The target is an ESAT-6-like protein from Eubacteriales, possibly a single domain of it: MAGQIRVTPEFLDLASSRMDAKIEEYQHLYTRLYEEIDRLSGSWQGKDHQAFVDQIRGFEGDFVKMAQLMREYSLYLKQSANAYRETQEQVCLASRRLQN

The starting binder is a 122-residue nanobody: QVQLQESGGGSVQPGGSLTLSCAASGYTFSVYSMGWFRQAPGKENEGVAAIDAIDGSTTYADSVKGRFTISRDNAKDTVYLRMNSLKPEDTAIYYCASGLKPLDRRSEWRYWGQGTQVTVSS

Residues are numbered sequentially along each chain, without an antibody numbering scheme. Every structure and outcome here is computed, and none is measured.

The site is a helical surface on which the target's Tyr30, Tyr34, Val64 and Ala67 offer nonpolar contact among acidic residues (Glu24, Glu35, Asp38 and Glu60) and the basic Arg71. The binder's CDR1 loop lies against target Tyr30, Thr31, Tyr34 and Glu60. CDR2 covers target Gln27, Ala67, Gln68 and Arg71, while CDR3 reaches target Glu24, Gln27, His28 and Glu35. Each round edits the binder and compares the result with the baseline, the best design so far.

Round 1 is Val31Tyr in CDR1, where the valine packs against target Tyr30 and Thr31. The edit is predicted to make the nanobody bind worse. No reliable pose emerges, so there are no new contacts to read, but a rigid phenol ring may be too bulky for this spot.

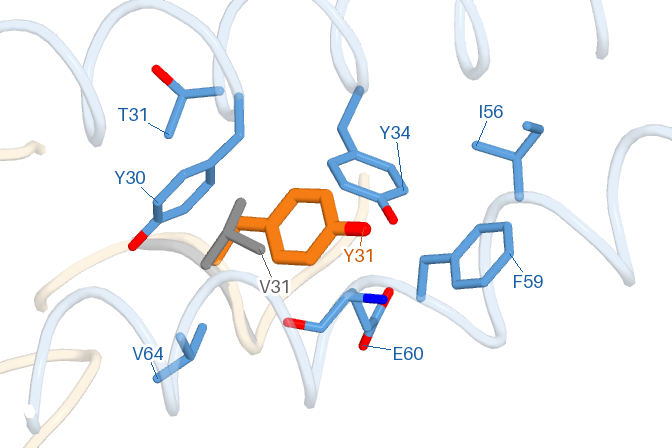
Val31Tyr overlaid on the baseline pose near target Tyr30, Thr31, Tyr34 and Glu60, with the old side chain gray, the new one orange and target residues blue. Only one of the repeated predictions is pictured each time, with dashes for its possible hydrogen bonds; the discussion ignores those that don't recur across predictions.

Round 2 makes Val31Leu, replacing the same valine beside target Tyr30 and Thr31. In summary, this is a predicted improvement, and it becomes the baseline. Leucine keeps target Tyr30 and reaches Tyr34 and Glu60 in place of Thr31, while binder Thr28 loses its packing against Tyr34. The extra carbon probably lets a flexible, nonpolar side chain fill the space by the tyrosines more fully.

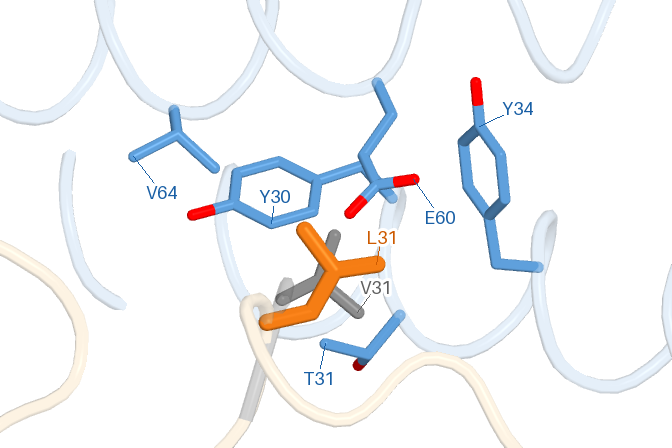
Val31Leu with target Tyr30, Thr31, Tyr34, Glu60 and Val64.

Round 3 is Leu31Gly/Asp52Glu. The leucine rests on target Tyr30, Tyr34 and Glu60, and Asp52 in CDR2 forms a salt bridge with target Arg71. Versus the baseline, the variant is predicted to be much the weaker binder, and it has no dependable pose. Glycine removes the packing side chain and glutamate pushes the charge farther out, so either could be responsible.

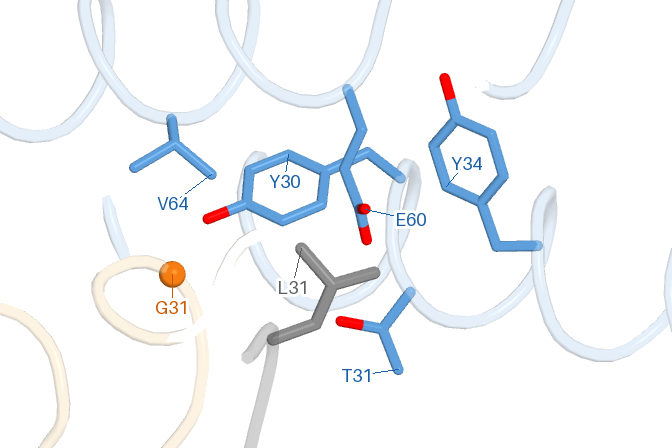
Leu31Gly with target Tyr30, Thr31, Tyr34, Glu60 and Val64.

Round 4, Leu31Ser/Lys101His, changes that leucine along with the CDR3 lysine that pairs with target Glu24. The computed verdict is a far worse binder. The model cannot place it with confidence. Serine is small and polar for a patch of aromatic rings, and histidine is mostly uncharged, but their effects cannot be separated.

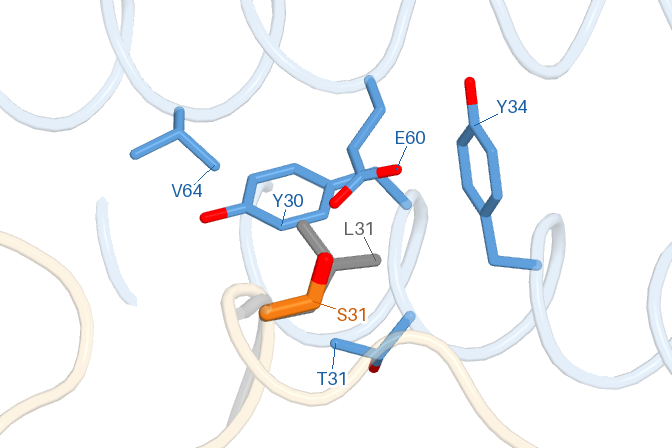
Leu31Ser overlaid on the baseline pose near target Tyr30, Tyr34 and Glu60.

Round 5 is Thr28His/Ile54Glu. Thr28 in CDR1 hydrogen bonds to target Asp38 and touches Glu60. Ile54 in CDR2 packs against target Gln27, Ala67, Gln68 and Arg71, with a backbone hydrogen bond to Gln68. The pair is predicted to weaken binding greatly, leaving no trustworthy pose. Burying a carboxylate where isoleucine sat could be costly even near an arginine, and histidine may not reproduce the threonine's hydrogen bonding.

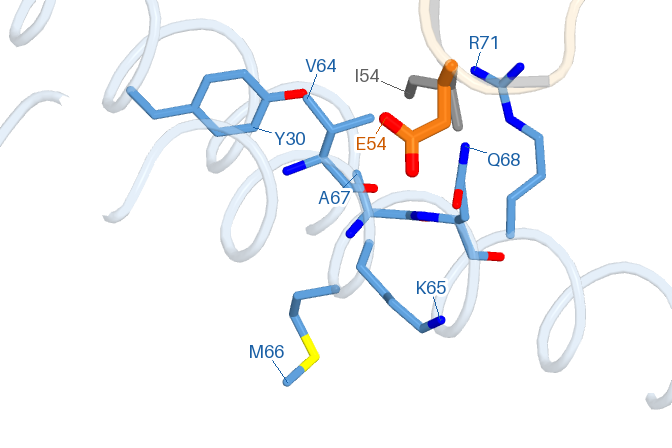
Ile54Glu overlaid on the baseline pose near target Val64, Ala67, Gln68 and Arg71.

Round 6 makes Arg110Tyr in CDR3, where the arginine forms a salt bridge with target Glu35. The prediction is a major setback, with no settled binding position. Tyrosine can donate a hydrogen bond but has no positive charge, and this lone edit suggests that the charge pair matters.

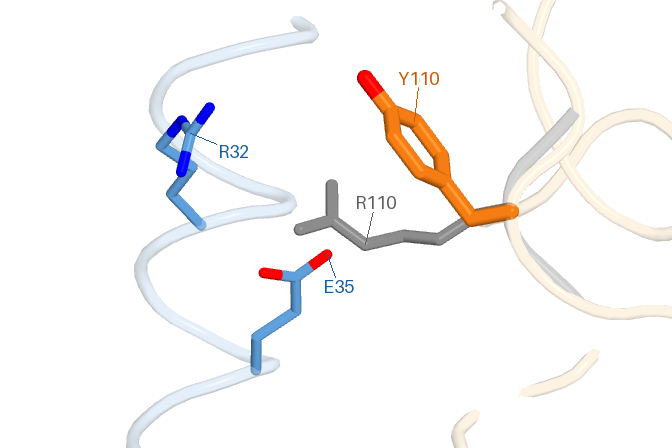
Arg110Tyr overlaid on the baseline pose near target Arg32 and Glu35.

Round 7 is Leu31Lys/Lys101Phe, replacing the leucine on target Tyr30, Tyr34 and Glu60 and the lysine paired with target Glu24. Against the baseline, the variant is expected to bind far more weakly. Its placement is uncertain. One edit brings a charge into largely nonpolar packing and the other sets a hydrophobic ring beside an acid, and both are plausible liabilities.

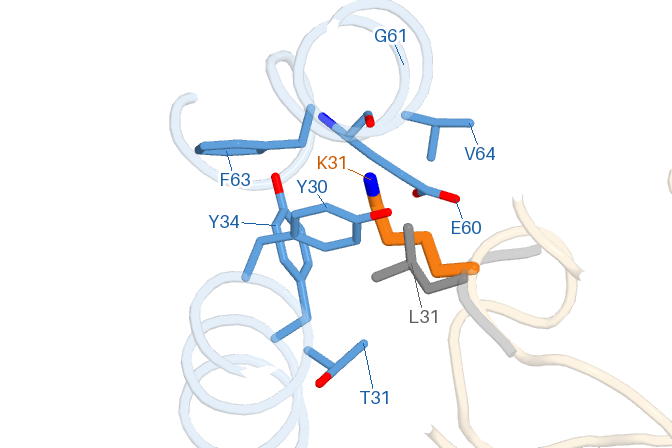
Leu31Lys overlaid on the baseline pose near target Tyr30, Tyr34, Glu60 and Phe63.

Round 8, Leu31Phe/Ile54Ser, alters the aliphatic residues lying against the target's tyrosines and against its Ala67 and Gln68. The model calls this a much worse binder and offers no convincing pose. Phenylalanine may crowd position 31, as tyrosine seemed to, while serine could leave a gap at 54.

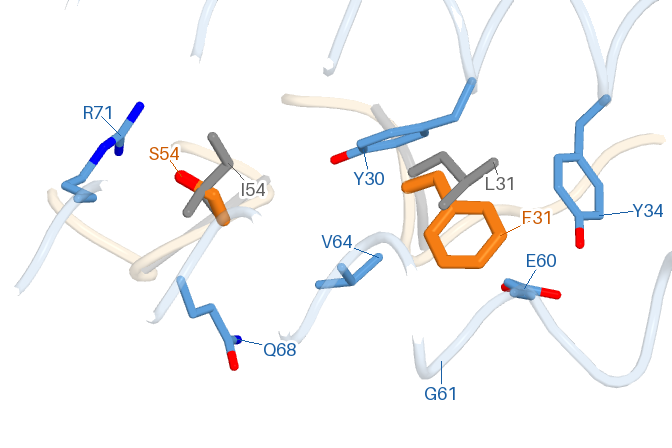
Leu31Phe/Ile54Ser overlaid on the baseline pose near target Tyr30, Tyr34, Val64, Gln68 and Arg71.

Round 9 is Ser30Phe in CDR1, where the serine hydrogen bonds to target Glu60. The edit makes predicted binding worse. The ring does find a place against target Glu60, Gly61 and Val64, but the hydrogen bond is gone. Added packing apparently fails to compensate for leaving the carboxylate beside a nonpolar group.

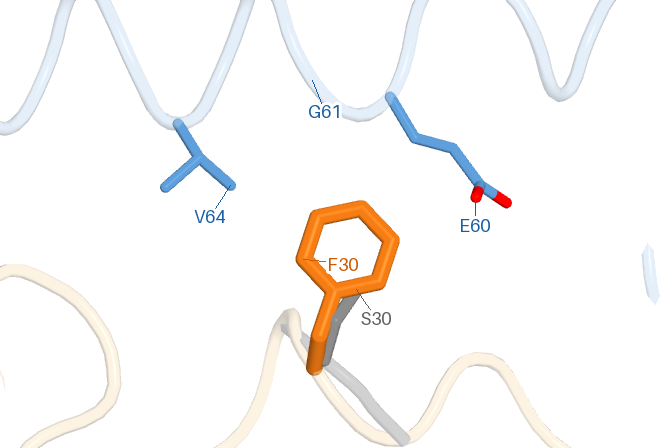
Ser30Phe with target Glu60, Gly61 and Val64.

Round 10 makes Asp55Glu in CDR2, where the aspartate both packs against target Arg71 and forms a salt bridge with it. The computed result is a large setback, without a credible pose. The charge is unchanged and the side chain is just one methylene longer, which suggests that reach or local loop geometry is tightly constrained.

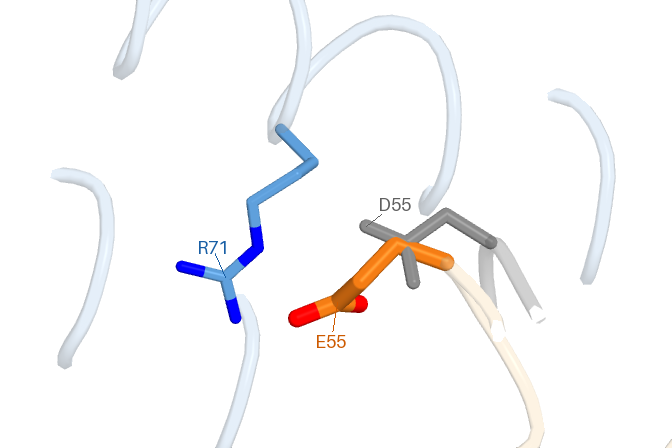
Asp55Glu with target Arg71.

Round 11 is Asp52Leu, at the other aspartate paired with target Arg71. Compared with the baseline, this is predicted to be a far weaker binder. It does not dock reliably. Leucine has a broadly similar branched shape but no charge, so the lost salt bridge is the likely cause.

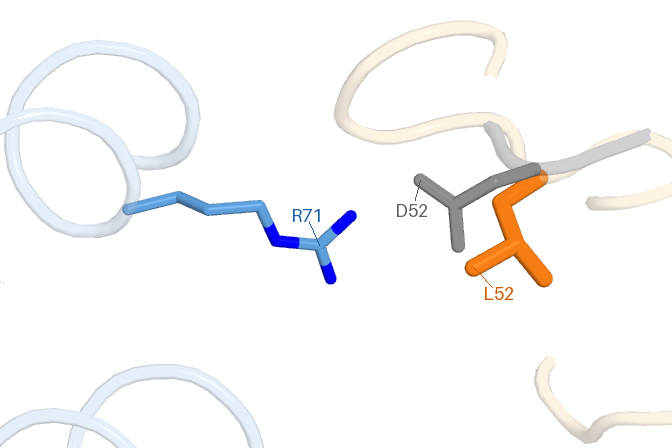
Asp52Leu overlaid on the baseline pose near target Arg71.

Round 12 combines Tyr32Glu/Asp55Glu. Tyr32 in CDR1 packs against target Thr31 and hydrogen bonds to Glu35, while Asp55 pairs with target Arg71. The prediction reads as much worse binding, with the pose unresolved. Glutamate at 32 might repel target Glu35, but Asp55Glu is already very damaging alone, so little can be concluded about position 32.

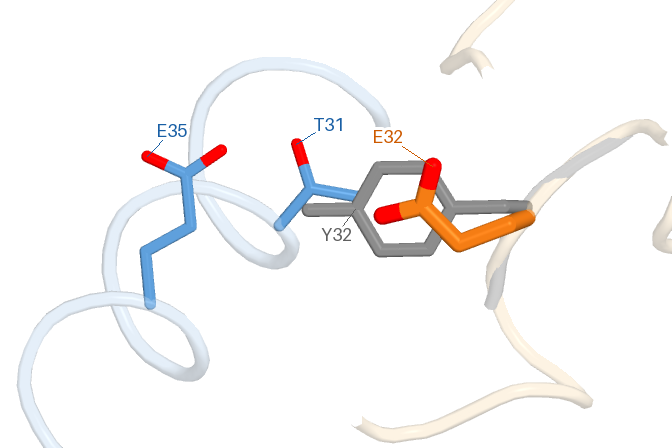
Tyr32Glu overlaid on the baseline pose near target Thr31 and Glu35.

Round 13 is Ser30Arg/Lys101Ser, changing the serine that hydrogen bonds to target Glu60 and the lysine that pairs with target Glu24. Together the edits are predicted to improve binding, and both enter the baseline. Arg30 packs against target Val64, and Ser101 makes no lasting contact. With the earlier polar links gone, the contacts do not explain the gain, and neither edit can claim it alone. The result does show that a positive charge at 101 is dispensable in this combination.

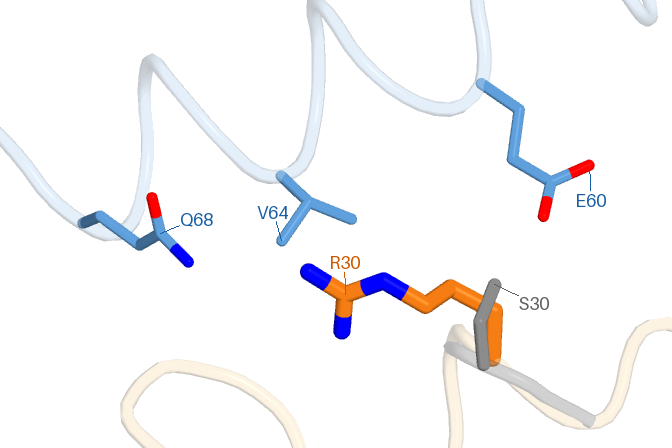
Ser30Arg with target Glu60, Val64 and Gln68.

Round 14 makes Ala53Val/Ile54Leu in CDR2. Ala53 only grazes target Gln27 and Val64, whereas Ile54 packs against target Gln27, Ala67, Gln68 and Arg71. The outcome is a computed improvement, and both edits are carried forward. Val53 brushes target Gln27, and Leu54 keeps the isoleucine's partners, including the backbone hydrogen bond to Gln68.

More changes elsewhere. Binder Arg30 trades target Val64 for a salt bridge with Glu60, binder Leu31 picks up packing against that glutamate, and binder Ser101 hydrogen bonds to target Glu24. Binder Thr28 loses its backbone bond to target Asp38 and its contact with Glu60. The reshaped CDR2 may seat the whole nanobody a little differently, though the credit belongs to the pair.

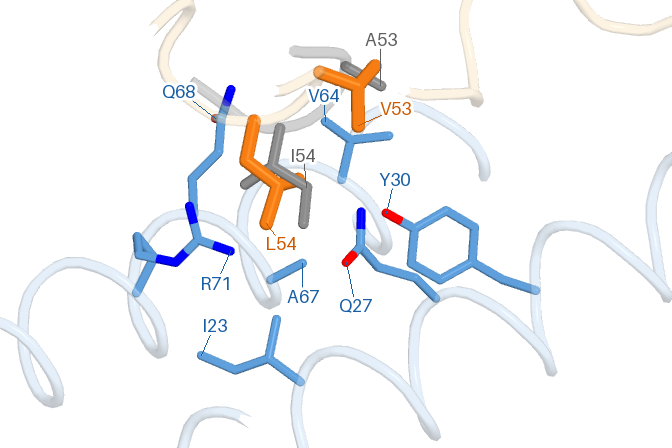
Ala53Val/Ile54Leu with target Gln27, Val64, Ala67, Gln68 and Arg71.

Round 15 is Asp55Arg/Tyr111Leu. Asp55 pairs with target Arg71, and Tyr111 in CDR3 hydrogen bonds to target Glu35. Next to the baseline, the variant is modelled as a much weaker binder with no clear pose. An arginine facing target Arg71 should be repelled, and leucine cannot supply the tyrosine's hydrogen bond, though the share of each is unknown.

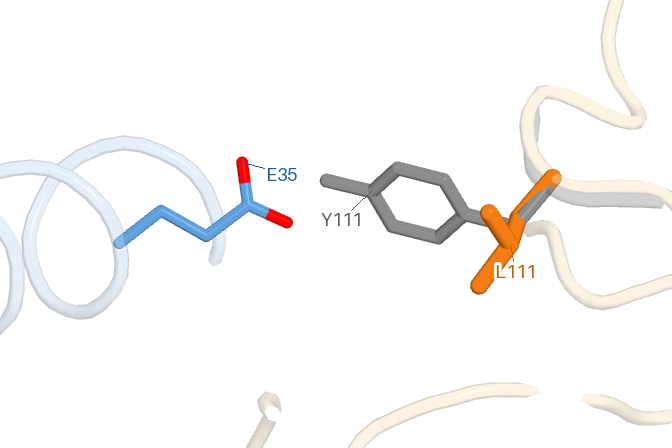
Tyr111Leu overlaid on the baseline pose near target Glu35.

Round 16, Leu54Gly/Ser101Tyr, replaces the leucine against target Gln27, Ala67, Gln68 and Arg71 and the serine bonded to target Glu24. The computed verdict is far worse binding. The nanobody shifts, and Gly54 merely skims target Val64 and Gln68. Tyr101 packs against target Asp20, Ile23 and Arg71, hydrogen bonds to Asp20 and makes a backbone hydrogen bond with Gln27. Binder Arg30 gains a salt bridge with target Asp38.

Meanwhile, binder Tyr32, Asp55 and Arg105 lose their links to target Glu35, Arg71 and Glu24, respectively. The new contacts seem to come at the expense of a better arrangement, whether the missing leucine or the added ring drives the shift.

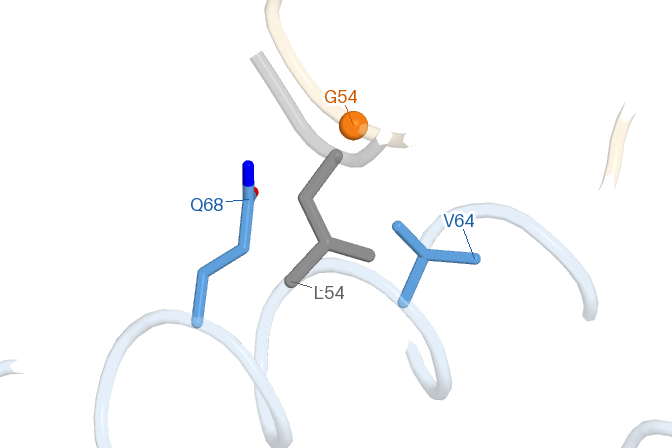
Leu54Gly near target Val64 and Gln68, with the earlier binder overlaid on the new pose.

Round 17 is Asp52Ala/Leu54Phe, at the aspartate paired with target Arg71 and the leucine packed against that same arginine and its neighbors. These edits are predicted to make binding much worse, and no pose is well supported. Losing the charge could suffice, as Asp52Leu suggests, so whether phenylalanine fits at 54 remains open.

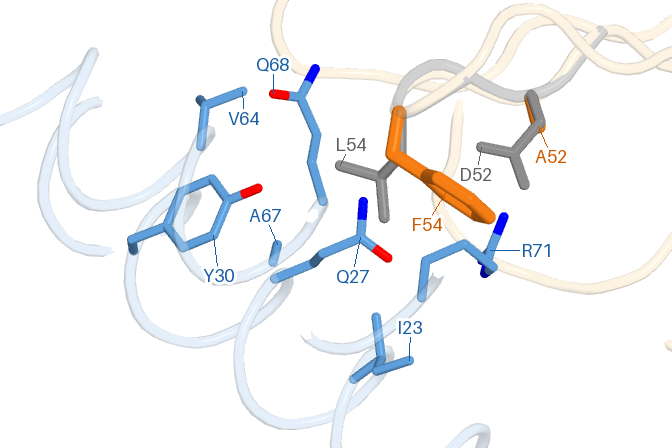
Asp52Ala/Leu54Phe overlaid on the baseline pose near target Gln27, Ala67, Gln68 and Arg71.

Round 18 makes Tyr111Trp, replacing the tyrosine that hydrogen bonds to target Glu35. The change is predicted to be roughly neutral, and the baseline keeps tyrosine. Tryptophan packs against that glutamate without the hydrogen bond, so either the packing compensates or the bond contributes little.

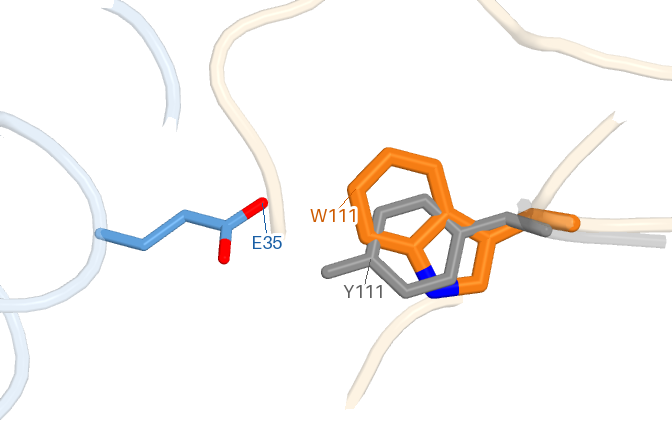
Tyr111Trp with target Glu35.

Round 19 is Arg106Ala in CDR3, where the arginine has no persistent contact with the target. Versus the baseline, the variant is expected to bind about equally well, and it is not kept. Alanine makes no steady contact either, which fits a position outside the working interface.

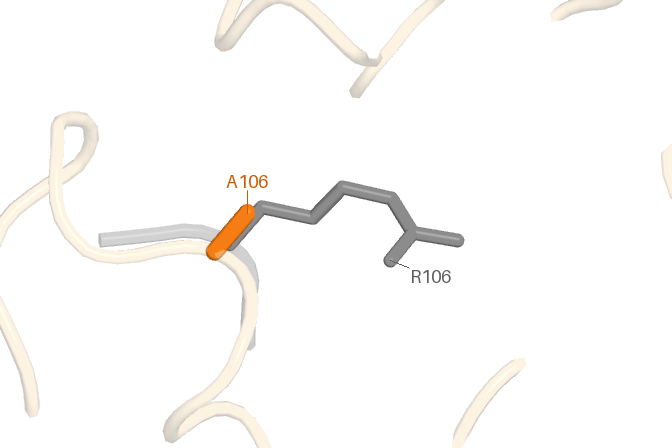
Arg106Ala, with no target residue close enough to be drawn.

The best design overall is the round 14 baseline, carrying Ser30Arg/Val31Leu/Ala53Val/Ile54Leu/Lys101Ser. It is predicted to bind far better than the starting nanobody, although its modelled interface is only moderately confident.

Its sequence is: QVQLQESGGGSVQPGGSLTLSCAASGYTFRLYSMGWFRQAPGKENEGVAAIDVLDGSTTYADSVKGRFTISRDNAKDTVYLRMNSLKPEDTAIYYCASGLSPLDRRSEWRYWGQGTQVTVSS

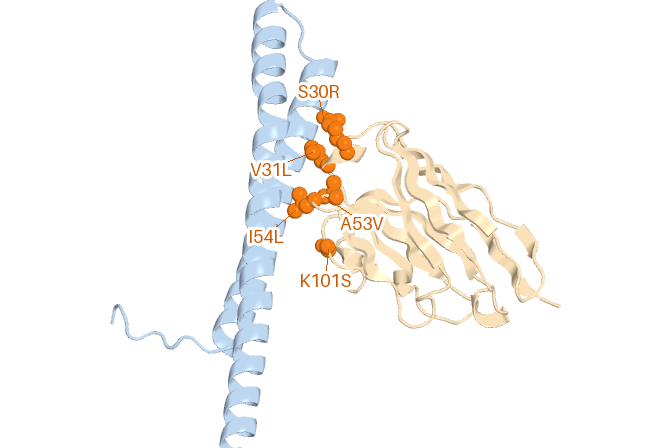
The whole final complex, with the target pale blue, the binder pale orange and side chains that differ from the start shown as orange spheres.

For this target, the predictions favor medium-sized aliphatic side chains at binder positions 31 and 54, surrounded by well-matched charges. Leucine at 31 has direct support and ends up against target Thr31, Tyr34 and Glu60. Leucine at 54, introduced together with valine at 53, covers target Gln27, Ala67, Gln68 and Arg71. Binder Leu100 adds packing against target Gln27 and His28, but is untested.

Among the polar contacts, single edits argue for keeping binder Asp52 and Asp55 at target Arg71, and binder Arg110 at target Glu35. Binder Tyr32 and Tyr111 also hydrogen bond to that glutamate, with tryptophan tolerated at 111. Arginine at 30, facing target Glu60, and serine at 101, facing target Glu24, are favored as a pair. Target Glu24 also forms a salt bridge with binder Arg105 and lies close to binder Glu108, a like-charge contact that no round examines.

The predictions argue against tyrosine at 31, phenylalanine at 30, removing the charge at 52 or 110, and lengthening the acid at 55. Tiny, polar or charged replacements at 31 and 54, and phenylalanine at either, also look unfavorable, though that evidence comes only from combined edits.